# Swapping side chains in a minibinder against a YfiR family protein

The surface in question belongs to a YfiR family protein from Cupriavidus. It is formed by short helical stretches and a connecting loop, with a strand alongside. Leucine, isoleucine, valine and proline make up a nonpolar patch, and polar and charged side chains, several of them arginines, lie around it.

Target sequence: MIATAPATAGTVGETRSPSEAGALTPPENTERQAVADVVVKLLGYSRWPAGSQVVRVCIDDAAAAISSGLNGQATSNGRLIDAKLLKSLDTASVTRCDAVYLVDTADSRRKTLVSELIGKPVLVIVEKDQACEVGSMFCLDIREERVTFRINLDSIARSSIRVHPGVLQLGRRTAKAQ

Starting minibinder, 74 residues: MKLKKLDFKIEIYEDGKVVFEINGSIAIYFKNLKEFKKYLKKLIKFIKNNGSSFDDPEFEKNAKKLIEKLEKLL

Predicted complex (target, then binder):
């Protein structure tokens, strides 16, 4: 079961935000931070053949709101995350990335892109992929502040990316203290 | 990143469906035991192939025990 969070472009600081009168901060700010936190952890469980000190994360424009929560963060093993928005959804753009975060693989352009990444050293994280089919490696399920994920073991096995099996522990109710 | 012991729970229902949980997380549902065993083989392979790639001897020791338990279900 895969849930999607809407991508949001507009954000307004609330009350004292001195700049924007009359607009409200979307309620998803905490949700987008929870998504970013999970992604940082998933990157920390992953290892690429090249072993770079920087993890280049390319983010679907539809998920732009998670970018600030990722960029400049460090994984648990000390690699710096360089997060940027994708300017285009084409293979040339995404094969330069160490990880790609996509929204809605029912969209034909994104589905084609995921298929073309099979076998390449690019970690594919998606939200809004109910089937979590081959090509996607982690398929996020986002319910408010609770973020869980499914793992496509075949996708990982077909790739040169290695994922520490301890990642299976992250599926517990870790997104929110209850 | 701390290594923790992996636990699992298996429930088999009257209609043959199987529910498999890892560490109390999201349950994985299978229409029958045959499909569960197919997944289990992939899970064991994943643990074997990926666990050794991280130079994590504490995890490797715990994973060996877990793999032995999982293989008994096949």
């Amino acid at each position: 079961m895969i849930a999607t969070a809407p991508a949001t472009a507009g954000t307004v600081g609330e009350t004292r935000s001195p700049s924007e009168a009359g607009a409200l901060t979307p309620p998803e700010n905490t949700e987008r931070q929870a998504v970013a936190d999970v992604v940082v952890k998933l990157l920390g469980y992953s290892r690429w053949p090249a072993g770079s000190q920087v993890v280049r994360v390319c983010i679907d424009d539809a998920a732009a709101a998670i970018s600030s929560g990722l960029n400049g963060q460090a994984t648990s093993n000390g690699r710096l995350i360089d997060a940027k928005l994708l300017k285009s959804l084409d293979t040339a753009s995404v094969t330069r990335c160490d990880a790609v975060y996509l929204v809605d693989t029912a969209d034909s352009r994104r589905k084609t892109l995921v298929s073309e990444l099979i076998g390449k050293p690019v970690l594919v994280i998606v939200e809004k992929d109910q089937a979590c089919e081959v090509g996607s490696m982690f398929c996020l399920d986002i319910r408010e502040e609770r973020v869980t994920f499914r793992i496509n073991l075949d996708s990982i096995a077909r790739s040169s990316i290695r994922v520490h099996p301890g990642v299976l522990q992250l599926g517990r109710r870790t997104a929110k203290a209850q | 990143m701390k290594l923790k012991k992996l636990d699992f729970k298996i429930e088999i229902y009257e209609d043959g469906k199987v529910v498999f949980e890892i560490n109390g997380s999201i349950a994985i549902y299978f229409k029958n035991l045959k499909e569960f065993k197919k997944y289990l083989k992939k899970l064991i392979k994943f643990i074997k192939n990926n666990g050794s790639s991280f130079d994590d001897p504490e995890f490797e020791k715990n994973a060996k025990k877990l793999i032995e338990k999982l293989e008994k279900l096949l």

All structures and binding effects described here are computed, and none has been measured.

At the start, the binder's first helix lies across target Leu153, Ile156, Val163 and Pro165. The following loop and second helix meet target Arg47, Arg162 and His164, while binder residues 22 to 26 reach target Leu168, Arg172 and Thr148. Each design is built on the reference, the best design so far, and compared with it.

## Leu43Asn/Asn49Gln

This pair of swaps in the binder's first helix is computed to be strongly unfavorable. In the reference, Leu43 rests against target Leu153, while Asn49 only grazes target Arg162. The new design has no reliably predicted binding position. Putting a polar amide against a leucine is the likelier cause, but the swaps are not tested separately.

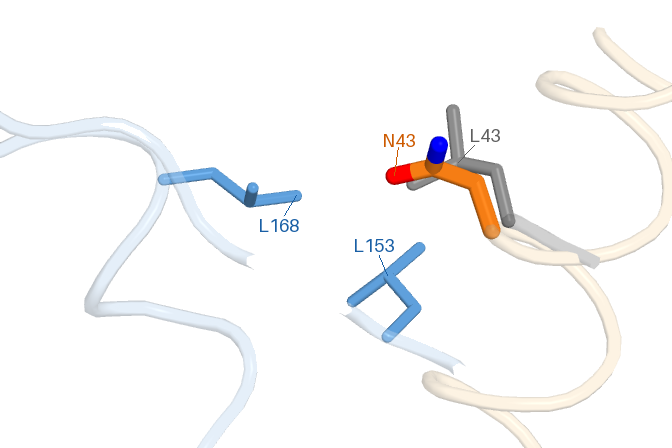
Leu43Asn near target Leu153 and Leu168, with the old side chain gray, the new one orange and target residues blue, as in every close-up. Dashes in these pictures mark polar contacts in a single prediction; a bond that most other predictions lack is treated as absent in the text.

## Lys2Pro

Proline at binder position 2 is computed to be neutral, and the reference stays. Both lysine and proline make only glancing contact with target Gln169, so removing the charge and stiffening the backbone seem to matter little here.

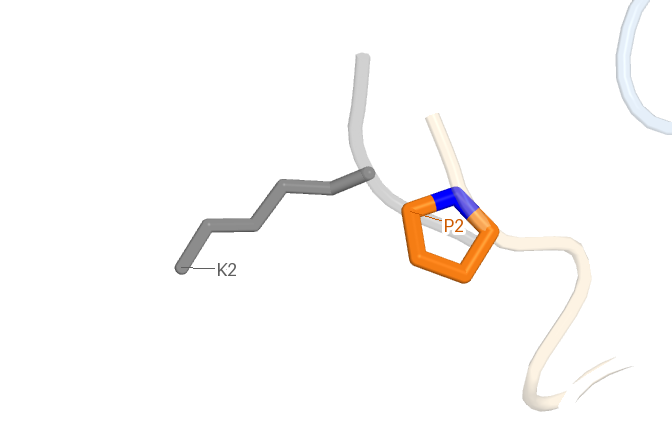
Lys2Pro, with no target residue close enough to draw.

## Phe59Lys

Swapping Phe59 for lysine is computed to be highly unfavorable. From the binder's second helix, the phenyl ring lies against target His164 and Pro165, and with lysine the complex cannot be modelled with confidence. Histidine and proline rings both pair well with a flat aromatic face, which a flexible, charged chain probably cannot replace.

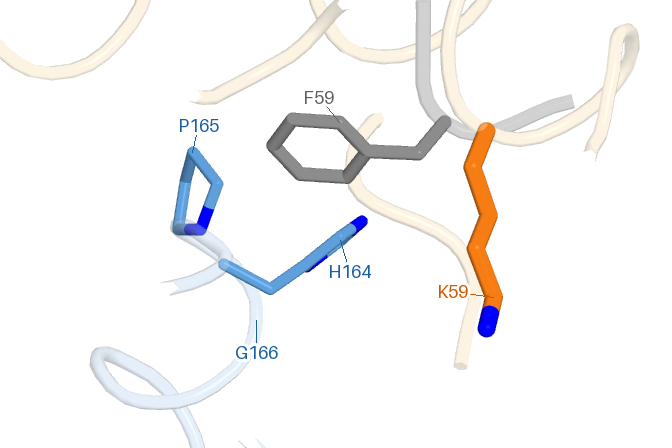
Phe59Lys beside target His164, Pro165 and Gly166.

## Ile47Asn

For Ile47Asn, the computed effect is strongly unfavorable. Binder Ile47 hardly reaches target Pro165, yet the asparagine design has no dependable placement on the target. So light a contact does not explain the loss. Isoleucine may instead support the binder's own core and first helix, a role that suits asparagine poorly.

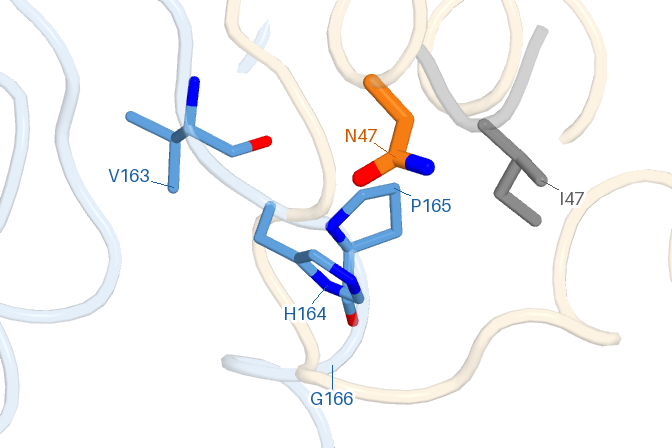
Ile47Asn laid onto the earlier pose, near target Val163, His164, Pro165 and Gly166.

## Lys2Pro/Phe54Trp

Together these swaps are computed to be favorable, and both enter the reference. Binder Phe54 lies among target Tyr45, Arg47, Arg162, Val163 and His164. Tryptophan gives up Tyr45 but keeps the rest, and its broader ring may fit better against the flat, charged ends of the arginines. Binder Pro2 now makes a backbone hydrogen bond to target Gln169.

Since Lys2Pro alone is neutral, tryptophan is the likely source of the gain, though it may need the proline's help.

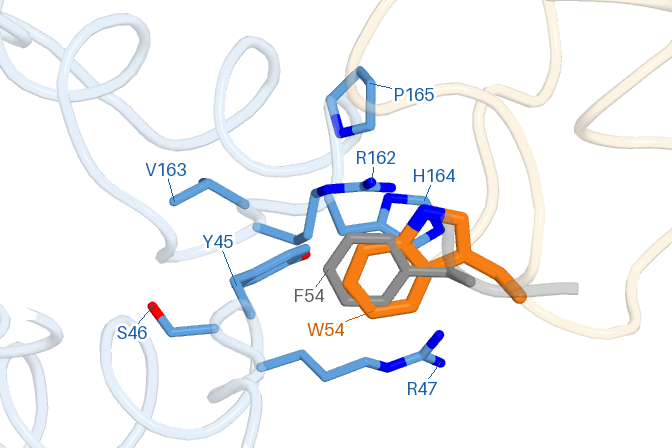
Phe54Trp among target Tyr45, Ser46, Arg47 and residues Arg162 to Pro165.

## Lys4Tyr

Tyrosine at binder position 4 is computed to be unfavorable. Like the lysine, it only brushes target Gln169, but the binder as a whole shifts. Binder Leu6 and Asn23 pick up target Leu168, and Asn23 also meets Arg172. In exchange, binder Lys42 leaves target Leu153 and binder Phe46 leaves Leu168. The looser seating of the first helix may outweigh the additions.

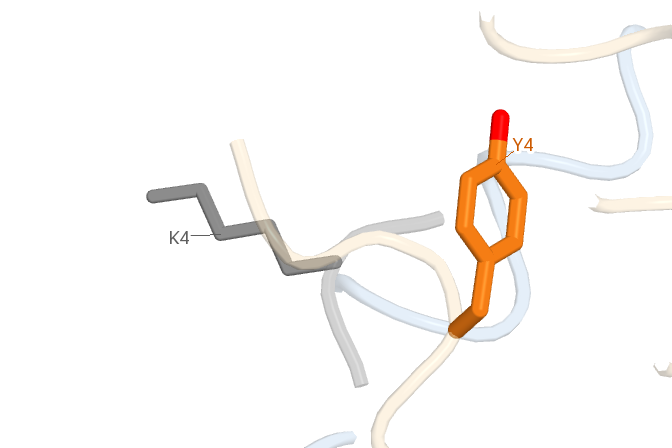
Lys4Tyr with the old binder laid onto the new pose, and no target residue near enough to draw.

## Tyr29Gln

This swap in the binder's third strand is computed to be unfavorable. Tyr29 lightly touches target Thr174 and Lys176, whereas glutamine holds no lasting contact. Elsewhere, binder Trp54 trades target Arg162 for Tyr45 and Ser46, and binder Ser53 takes up Arg162. These changes offer no clear explanation, though the ring may help to brace the binder's fold.

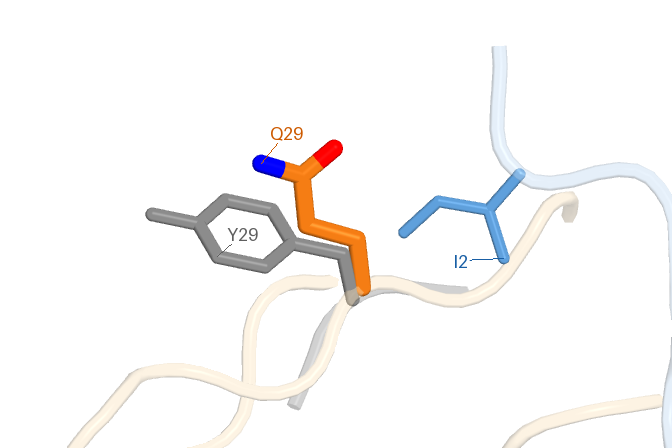
Tyr29Gln near target Ile2, with the old binder laid onto the new pose.

## Tyr39Ala

Trimming binder Tyr39 to alanine gives an unfavorable computed result. The tyrosine ring covers target Leu153, which alanine is too short to reach, and nearby binder Lys42 also loses its contact with that leucine. A nonpolar patch is probably left more exposed to water.

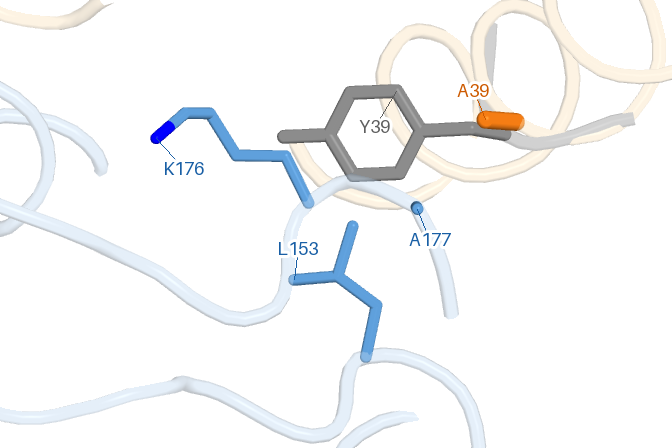
Tyr39Ala beside target Leu153, Lys176 and Ala177.

## Leu3Tyr

Leu3Tyr is computed to be strongly favorable and is carried into the reference. The binder's leucine sits against target Pro165, Gly166 and Gln169, while tyrosine settles against His164 instead. New hydrogen bonds appear around it: the backbone of binder Pro2 bonds to target Tyr45, and both the backbone of binder Lys4 and the side chain of binder Asn23 bond to target Gln169.

An aromatic ring is a natural partner for histidine. The gain may come as much from repositioning the binder's N-terminal segment so that its backbone finds polar partners.

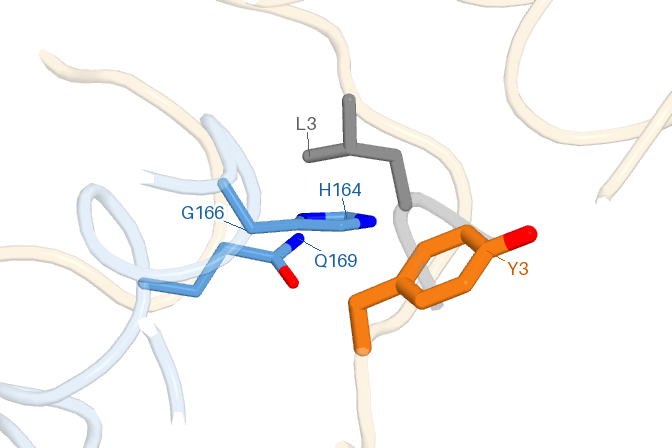
Leu3Tyr near target His164, Gly166 and Gln169, with the old binder laid onto the new pose.

## Asn23Gln/Phe59His

The computed outcome of this pair is strongly unfavorable. Binder Asn23 hydrogen-bonds to target Gln169 through both backbone and side chain, but the longer glutamine merely skims Gln169 and Arg172. Binder His59 keeps phenylalanine's contacts with target His164 and Pro165, although its ring is smaller and more polar.

The binder also loses the backbone bonds from Pro2 and Lys4, along with Leu6's contact with target Pro165. Either swap could be responsible.

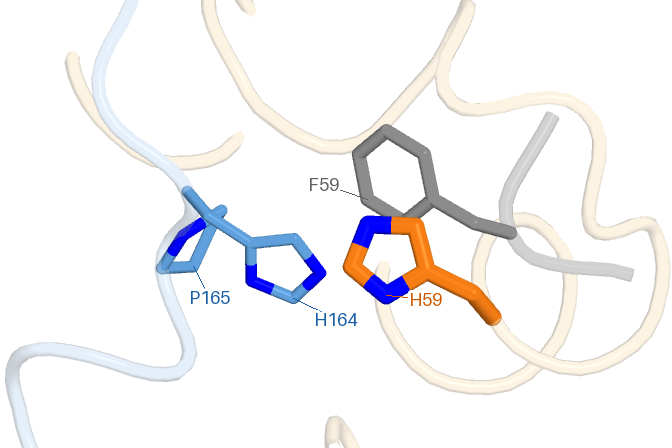
Phe59His against target His164 and Pro165.

## Phe46Gly/Phe59Asn

Replacing both phenylalanines is computed to be very unfavorable, and no convincing complex is predicted. Binder Phe46 spans the nonpolar patch of target Leu153, Ile156, Val163, Pro165 and Leu168. Glycine leaves that space empty and tends to weaken helices, while asparagine at 59 removes the ring facing target His164 and Pro165. Each could be costly, and their shares cannot be separated.

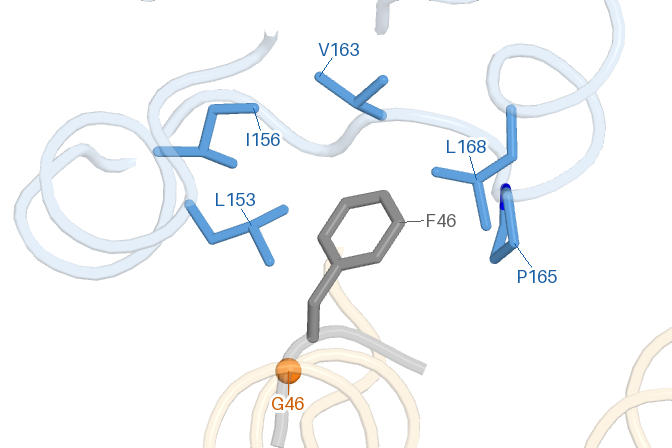
Phe46Gly laid onto the earlier pose, facing target Leu153, Ile156, Val163, Pro165 and Leu168.

## Phe59Tyr

Adding a hydroxyl to binder Phe59 is computed to be strongly unfavorable. Tyrosine still lies against target His164 and Pro165, but the binder moves. Its Pro2 loses the bond to target Tyr45, its Leu6 leaves Pro165, and its Asn23 loses the side-chain bond to Gln169.

An aromatic ring is apparently not enough. Together with the lysine result, this suggests a snug, nonpolar site with little room for extra length or polarity.

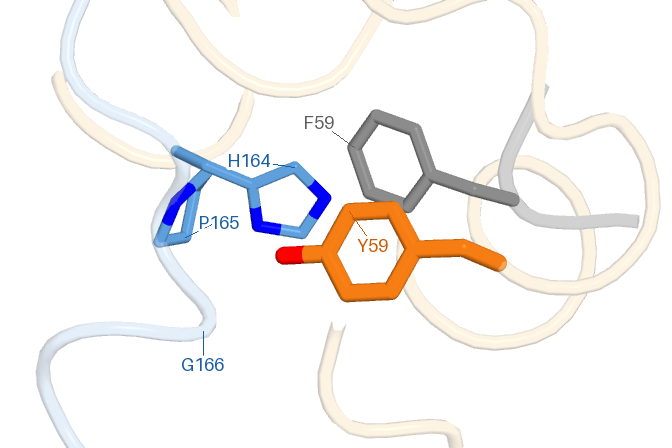
Phe59Tyr beside target His164, Pro165 and Gly166.

## Ser25Gly

Glycine at binder position 25 is computed to be favorable, and this design becomes the reference. Serine makes only faint contact with target Leu168, Gln169 and Gly171, whereas glycine forms a backbone hydrogen bond to target Arg172. With no side chain, it can adopt angles that are difficult for other residues, which may let the loop approach the target more closely.

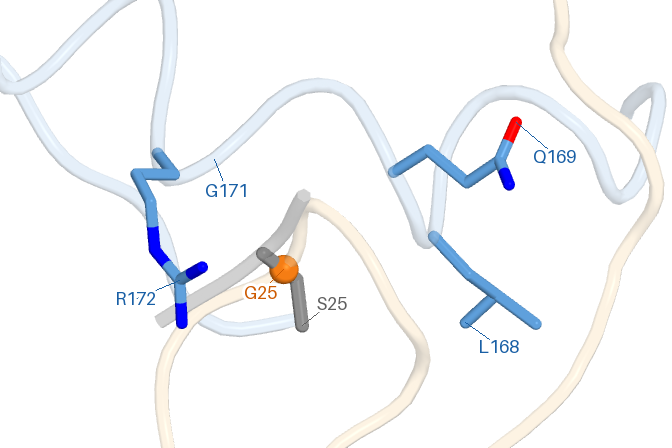
Ser25Gly near target Leu168, Gln169, Gly171 and Arg172.

## Gly51Val

Valine in place of binder Gly51 is computed to be unfavorable. Both residues stay at the fringe of target Pro165. Binder Ile47 gains contacts with target Pro165 and Leu168, but binder Leu6 loses Pro165. Position 51 lies just past the end of the first helix, where a branched side chain may strain a turn that glycine makes easily.

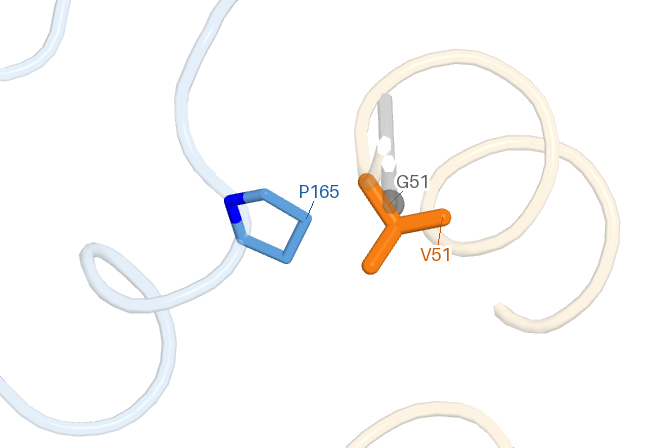
Gly51Val near target Pro165.

## Lys45Thr

This design is computed to be about level with the reference, which is retained. Binder Lys45 just reaches target Ala157, and threonine has no consistent partner on the target. That marginal contact appears to contribute little.

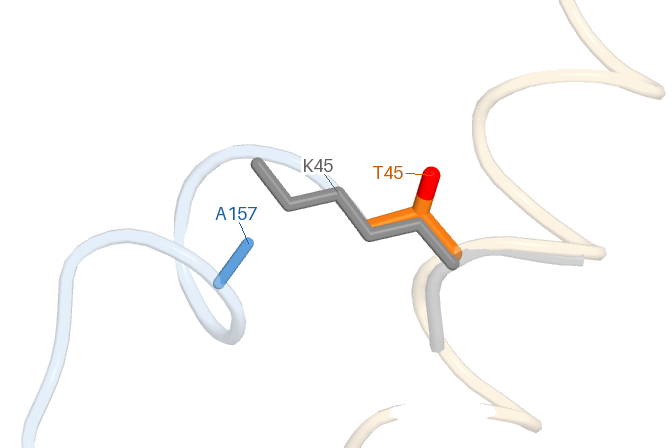
Lys45Thr near target Ala157.

## Ile26Val/Phe59Ile

In combination, these swaps are computed to be highly unfavorable. Binder Ile26 touches target Thr148, Gly171 and Arg172, and the shorter valine lets go of Arg172. Binder Ile59 keeps target His164 but loses Pro165, which binder Leu6 also leaves. A new backbone bond from binder Lys5 to target Gln169 and a contact between binder Ile47 and target Leu168 do not compensate.

Both swaps keep a nonpolar character, so the problem may be size and shape, at either position or both.

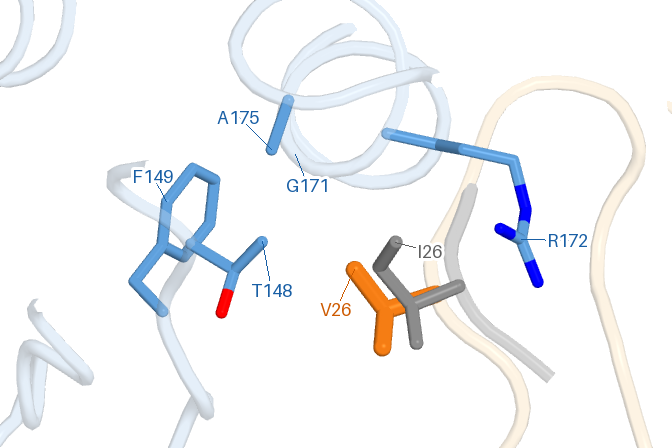
Ile26Val among target Thr148, Phe149, Gly171, Arg172 and Ala175.

## Leu6Asn/Glu21Asp

This pair is computed to be strongly unfavorable. Binder Leu6 lies against target Pro165 and Gln169, and binder Glu21 forms a salt bridge with target Arg172. Neither replacement keeps a stable contact: asparagine is a poor match for the proline ring, and aspartate retains the charge but probably lacks the reach.

Binder Pro2, Tyr3 and Lys4 also lose their respective holds on target Tyr45, His164 and Gln169. The loss cannot be assigned to one swap.

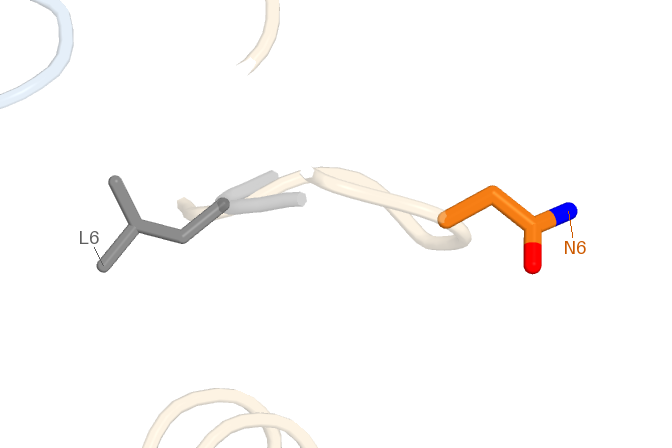
Leu6Asn with the old binder laid onto the new pose, and no target residue within drawing range.

## Lys5Ala

Shortening binder Lys5 to alanine is computed to be unfavorable. Lysine scarcely touches target Gln169, and alanine gains a backbone hydrogen bond to it, while binder Ile47 gains target Leu168. However, binder Met1 leaves target His164, Pro2 loses its bond to target Tyr45, and Leu6 leaves target Pro165. The new bond seems to come at the cost of the surrounding segment's fit.

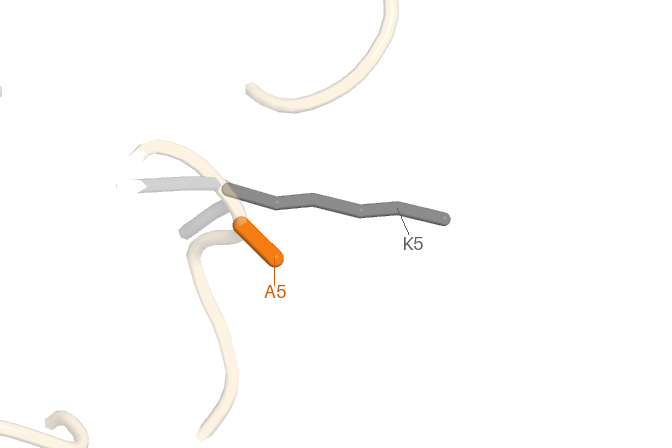
Lys5Ala, with no target residue close enough to show.

## The resulting design

The best design overall carries Lys2Pro/Leu3Tyr/Ser25Gly/Phe54Trp. It is computed to be far more favorable than the start, and its interface is predicted with confidence.

Final sequence: MPYKKLDFKIEIYEDGKVVFEINGGIAIYFKNLKEFKKYLKKLIKFIKNNGSSWDDPEFEKNAKKLIEKLEKLL

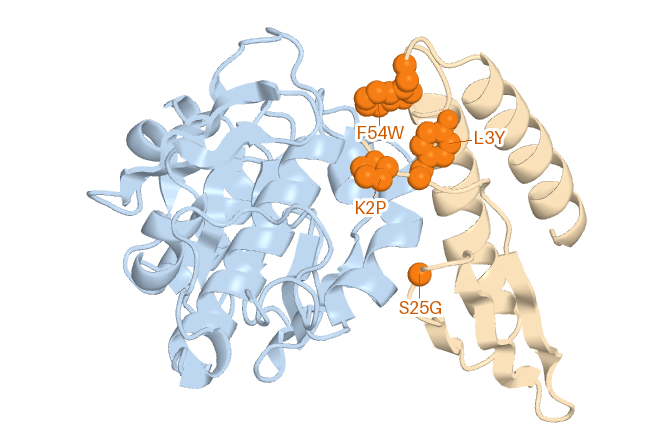
The final complex, with the target pale blue, the binder pale orange and the side chains that differ from the start as orange spheres.

## What this target wants from a binder

The predictions favor large nonpolar side chains over the target's Leu153, Ile156, Val163, Pro165 and Leu168. Binder Tyr39, Leu43 and Phe46 provide that cover, although the latter two are changed only in pairs. Binder Ile47 seems to support it, and Lys42 adds a salt bridge to target Asp154 at the edge.

Around target His164, the models favor particular aromatic rings: tyrosine at binder position 3, phenylalanine at 59, and tryptophan at 54, tested alongside Pro2. Every design that replaces Phe59 fares far worse, even the one that only adds a hydroxyl.

Target Tyr45, Gln169 and Arg172 offer hydrogen bonds to the binder's backbone, and glycine at binder position 25 is predicted to help at Arg172. Paired swaps also point, less firmly, to keeping binder Leu6, Glu21, Asn23 and Ile26.

The predictions argue against shrinking the nonpolar cover or making it polar, putting valine at binder position 51, and disturbing the N-terminal segment. A light contact is no guarantee of tolerance: Lys45 can be swapped with little computed effect, but changes at Lys4, Lys5, Tyr29 and Ile47 all carry a predicted cost.